The starting design is a 93-residue helical minibinder set against a cytochrome c domain-containing protein.

Target sequence: MRFAPLFLLCFGTAFGADSFITKDEYAKLLYENPRGISCAKCHGEKGEGKIIASYKEEGKKRHLETTPIYMLDYARFKKGTQRAKGVMPQYYLTENEIAALYYYLQTINKPKQKEE

Starting binder: QLSMEEIIAKAESLDDPELKRLARELSDAIEAVKQMGPPRPLSAAKREAIDRHLDRFLDGLTESQAKAGGVPSLKEFLRHVIRFLSAVLEVYQ

The binder's third helix lies along target K41, C42, P89 and Y91, while its first and fourth helices meet target Y55, L64 and V87. Binder P72 and L74 make backbone hydrogen bonds with K56, in a target strand. All structures and binding effects here are computed, so experiments could tell a different story. Each variant is compared with its parent, the best design up to that point.

What does L54N do, given that binder L54, in the third helix, rests against target C42? Predicted binding is far weaker. The variant cannot be placed on the target with confidence, and a polar amide is probably a poor substitute for leucine's nonpolar contact.

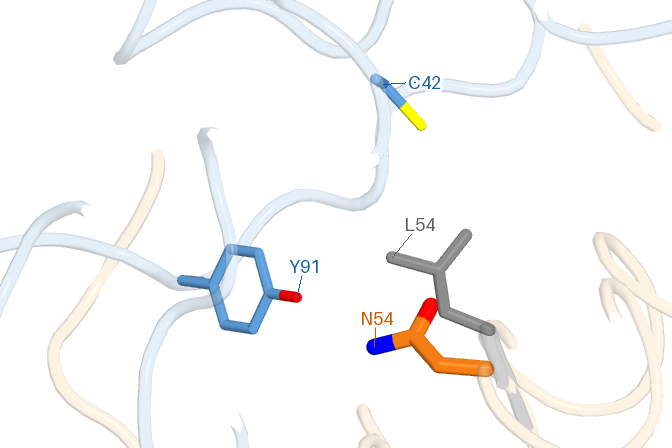
L54N is overlaid on the parent's pose, with the old side chain gray, the new one orange, and target C42 and Y91 blue. Here and below, any dashes link polar atoms that lie close in one sampled model; the text counts only contacts that most of the models share.

Binder F84, in the fourth helix, covers target V87 and P89. How does F84N fare? It is strongly disfavored by the calculation. N84 only grazes target P89, and the binder shifts, losing contacts with target E57 and E58. This nonpolar patch seems to need a broad hydrophobic partner.

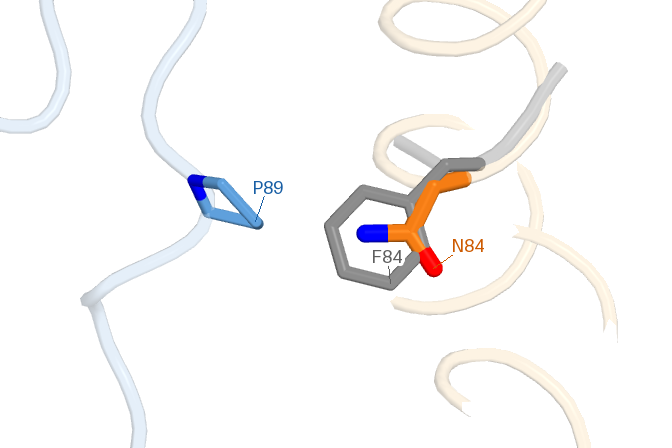
F84N is shown beside target P89, with the parent laid onto the new pose.

In the third helix, binder R47 leans on target Y91, hydrogen-bonds to the target Y92 backbone and forms a salt bridge with target E97. What follows from R47V? The result is a large predicted loss. Valine merely brushes target G36, and it likely fails for lack of arginine's reach, charge and hydrogen-bond donors.

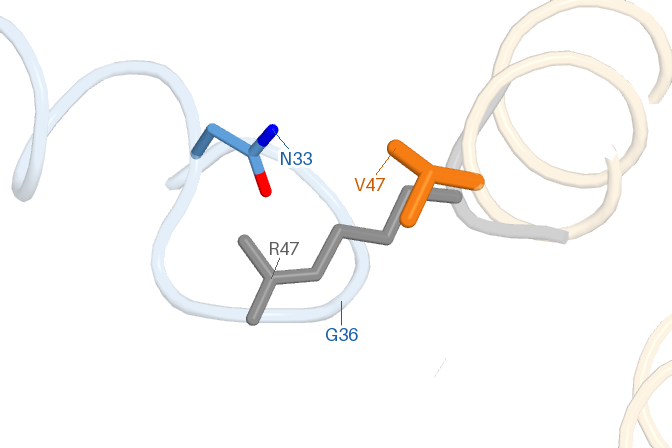
R47V appears with target N33 and G36, the parent laid onto the new pose.

Does R40K matter, at a binder loop position touching target Y92? The change is predicted to be harmless but no help, so the parent stays. Lysine keeps the charge while hardly reaching that tyrosine, suggesting the contact contributes little.

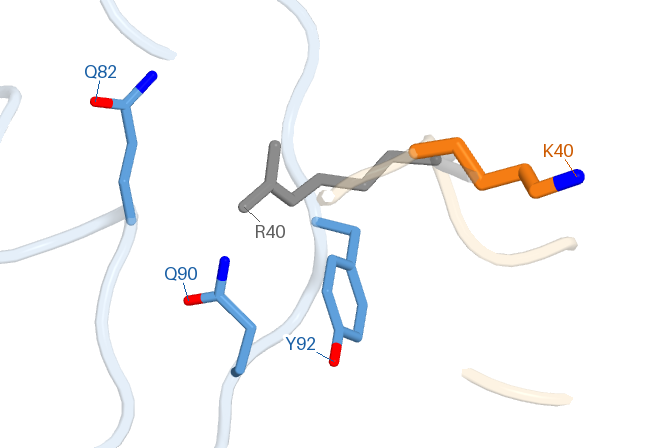
R40K is drawn with target Q82, Q90 and Y92.

What about V81A, which trims a fourth-helix residue lying against target V87? Predicted binding is about the same, and the change is not kept. Alanine has little contact with that valine, while binder I30 now meets target G86. Bulk here appears dispensable.

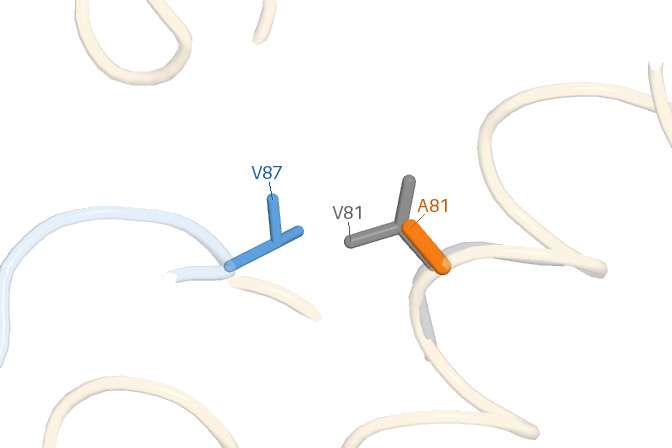
V81A is shown next to target V87.

Binder I7, in the first helix, touches target Y55. Where does I7Y land? It comes out far behind in the prediction. No reliable pose emerges, perhaps because the larger ring does not fit the available space.

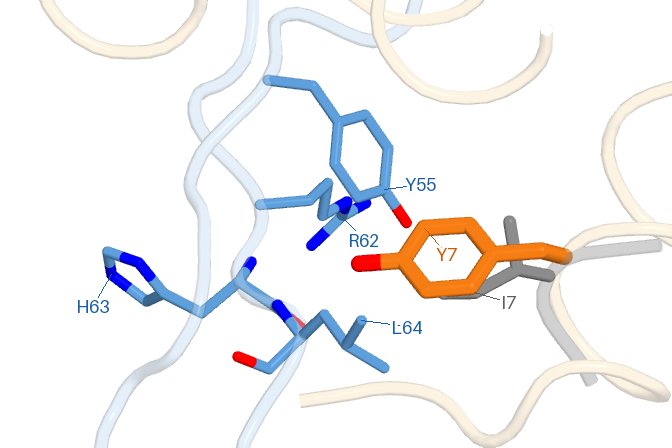
I7Y is overlaid on the parent's pose among target Y55, R62, H63 and L64.

And I7L, which replaces that same isoleucine beside target Y55? Predicted binding is stronger, and this variant becomes the parent. L7 has no steady target contact in this model. Binder E48, F57 and L74 gain contacts with target R35, L64 and E57, respectively, while binder M4, K10 and L14 lose some. Leucine may let the binder settle differently without tyrosine's bulk, though its own contacts do not explain the gain.

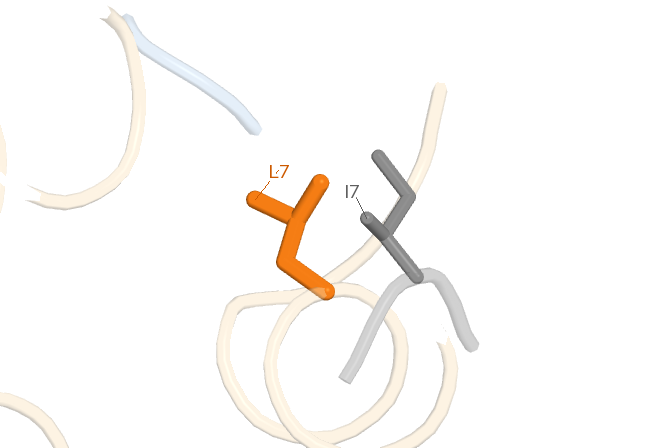
I7L is shown with the parent laid onto the new pose and no target residue close enough to draw.

In this parent, binder F84 sits against target V87. What is the effect of F84V? It is predicted to be very harmful. The binder's placement becomes uncertain. Since both asparagine and valine fall short, the position probably needs the ring's size as well as its nonpolar character.

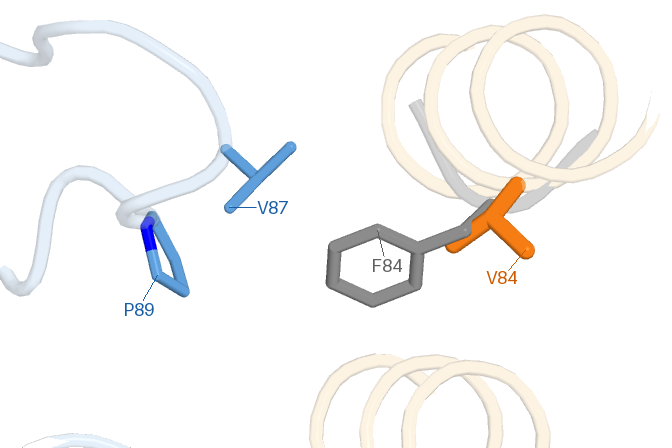
F84V appears with target V87 and P89.

How does F77L compare, when this fourth-helix phenylalanine spans target Y55 and L64? The calculation strongly disfavors it. Leucine still reaches target Y55, but both it and binder F57 lose target L64. The ring seems necessary to bridge the two target residues.

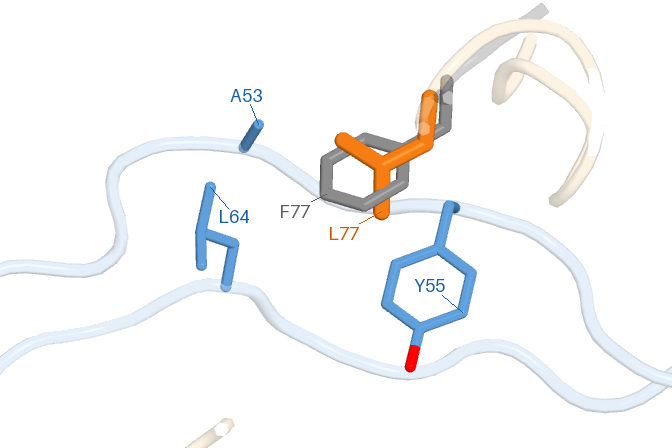
F77L is drawn with target A53, Y55 and L64.

Binder D51, in the third helix, now touches target R35, hydrogen-bonds to target S38 and pairs with the charge of target K41. What does D51I bring? It brings a large predicted loss. The pose shifts, and isoleucine only skims target G36. A hydrocarbon side chain presumably cannot satisfy this polar, positively charged patch.

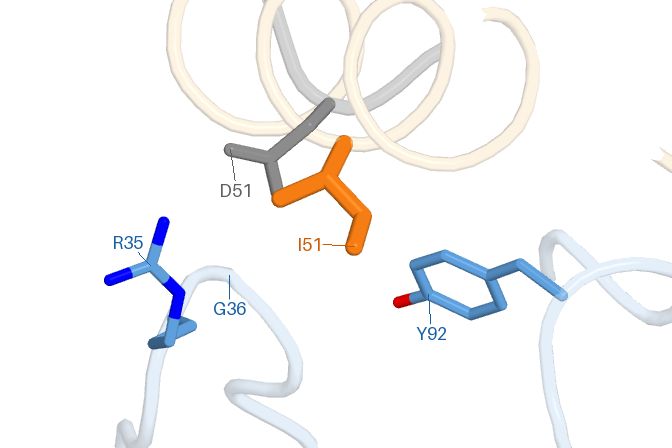
D51I is shown with target R35, G36 and Y92, the parent laid onto the new pose.

Binder P72, in the loop before the fourth helix, shares a backbone hydrogen bond with target K56. What happens with P72I? It comes out ahead in the prediction, making I7L+P72I the parent. I72 bonds to the backbones of both target S54 and K56 and rests on target Y55. Unlike proline, isoleucine has a backbone NH to donate, which likely extends the pairing with the target strand.

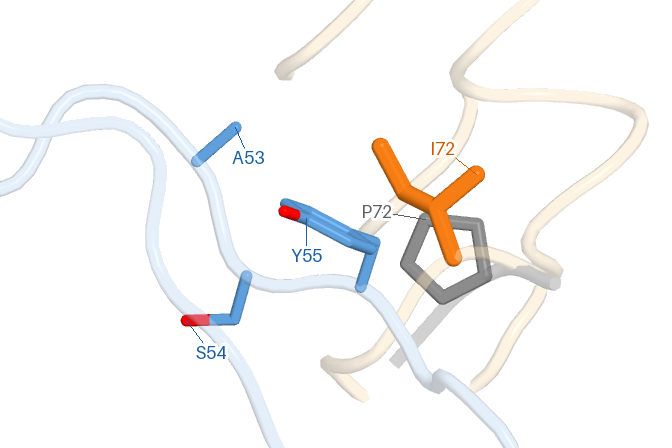
P72I appears alongside target A53, S54 and Y55.

What does I50T do where the binder's third helix meets target P89 and Y91? Predicted binding is weaker. Threonine keeps both contacts, although binder F84 loses target P89. A smaller, more polar side chain may cover these rings less well.

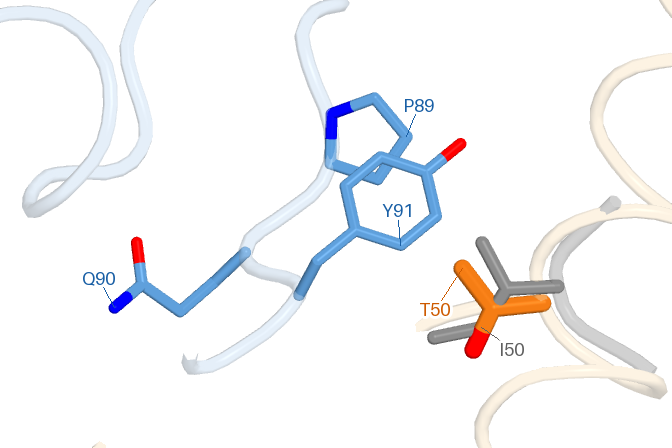
I50T is drawn with target P89, Q90 and Y91.

With I72 in place, binder F77 still touches target Y55 and L64. How does F77L fare in this parent? Again it falls far behind in the prediction. Leucine holds target Y55 but misses L64, supporting the idea that the ring's reach matters in either background.

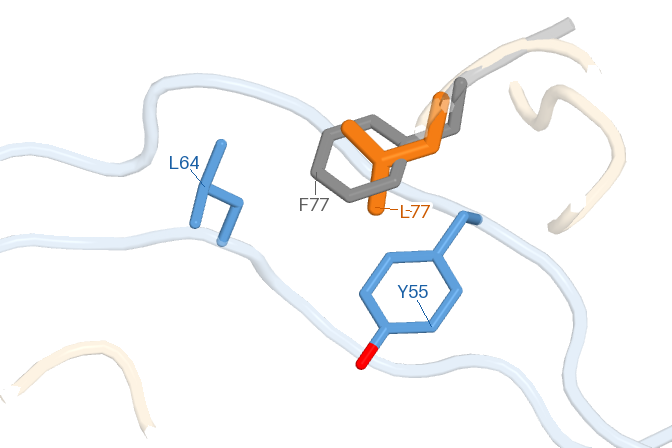
F77L is shown with target Y55 and L64.

What comes of D28R, a charge reversal at a second-helix position with no steady target contact? The prediction is essentially unchanged, and the parent is retained. Arginine finds no lasting partner either, so the charge probably lies too far from the target to matter.

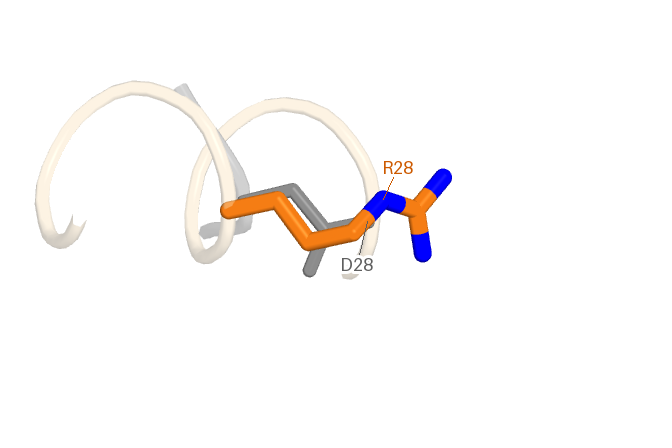
D28R is shown with no target residue near enough to draw.

Binder L58, in the third helix, lies against target K41 and C42. What does L58A do? Predicted binding is much weaker. Alanine retains target K41 but loses C42, plausibly leaving a gap in the same patch that binder L54 covers in the starting design.

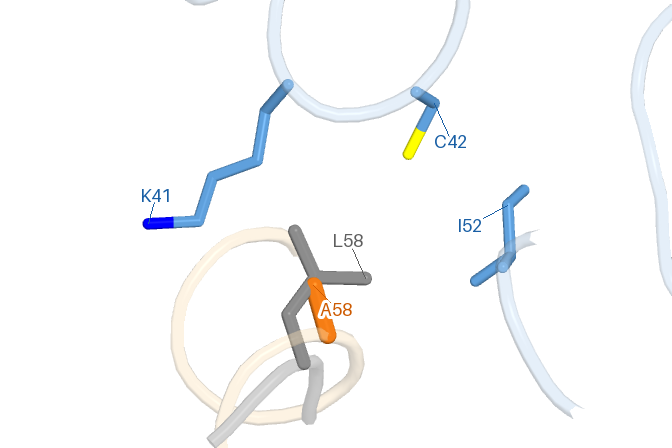
L58A appears with target K41, C42 and I52.

Binder loop residue S73 makes only glancing contact with target Y55 and K56. How does S73G turn out? It is heavily disfavored by the calculation. No dependable pose is found, which serine's slight contacts do not explain. Glycine may loosen the backbone between binder I72 and L74, both of which pair with the target strand.

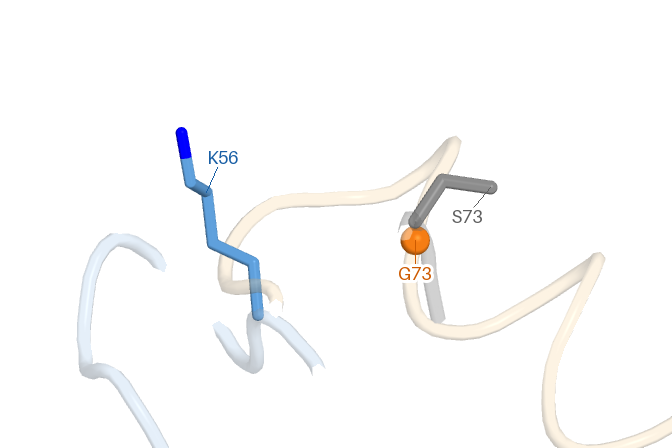
S73G is overlaid on the parent's pose near target K56.

The best design overall is I7L+P72I, with a confidently modelled interface and stronger predicted binding than the start.

Final binder: QLSMEELIAKAESLDDPELKRLARELSDAIEAVKQMGPPRPLSAAKREAIDRHLDRFLDGLTESQAKAGGVISLKEFLRHVIRFLSAVLEVYQ

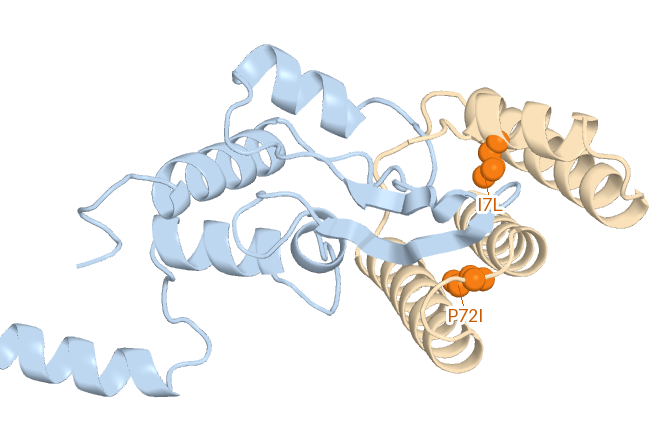
The final complex shows the target in pale blue, the binder in pale orange, and side chains that differ from the start as orange spheres.

Against this target, the predictions favor substantial nonpolar side chains on three patches: binder F77 across target Y55 and L64, binder F84 and I50 over target V87, P89 and Y91, and binder L54 and L58 near target C42. They also favor charged partners beside those patches, with binder R47 reaching target E97 and binder D51 making polar contacts that vary between models. Along target S54 to K56, they prefer a loop that pairs backbone to backbone, with isoleucine at binder position 72 and serine rather than glycine at 73. At binder position 7, leucine is favored over isoleucine, and tyrosine is strongly disfavored.

Binder positions 28, 40 and 81 tolerate the changes tried, without predicted gain. The changes to avoid, by these calculations, are those that shrink the main hydrophobic residues or make them polar, replace the charged anchors with hydrocarbons, or risk loosening the strand-pairing loop.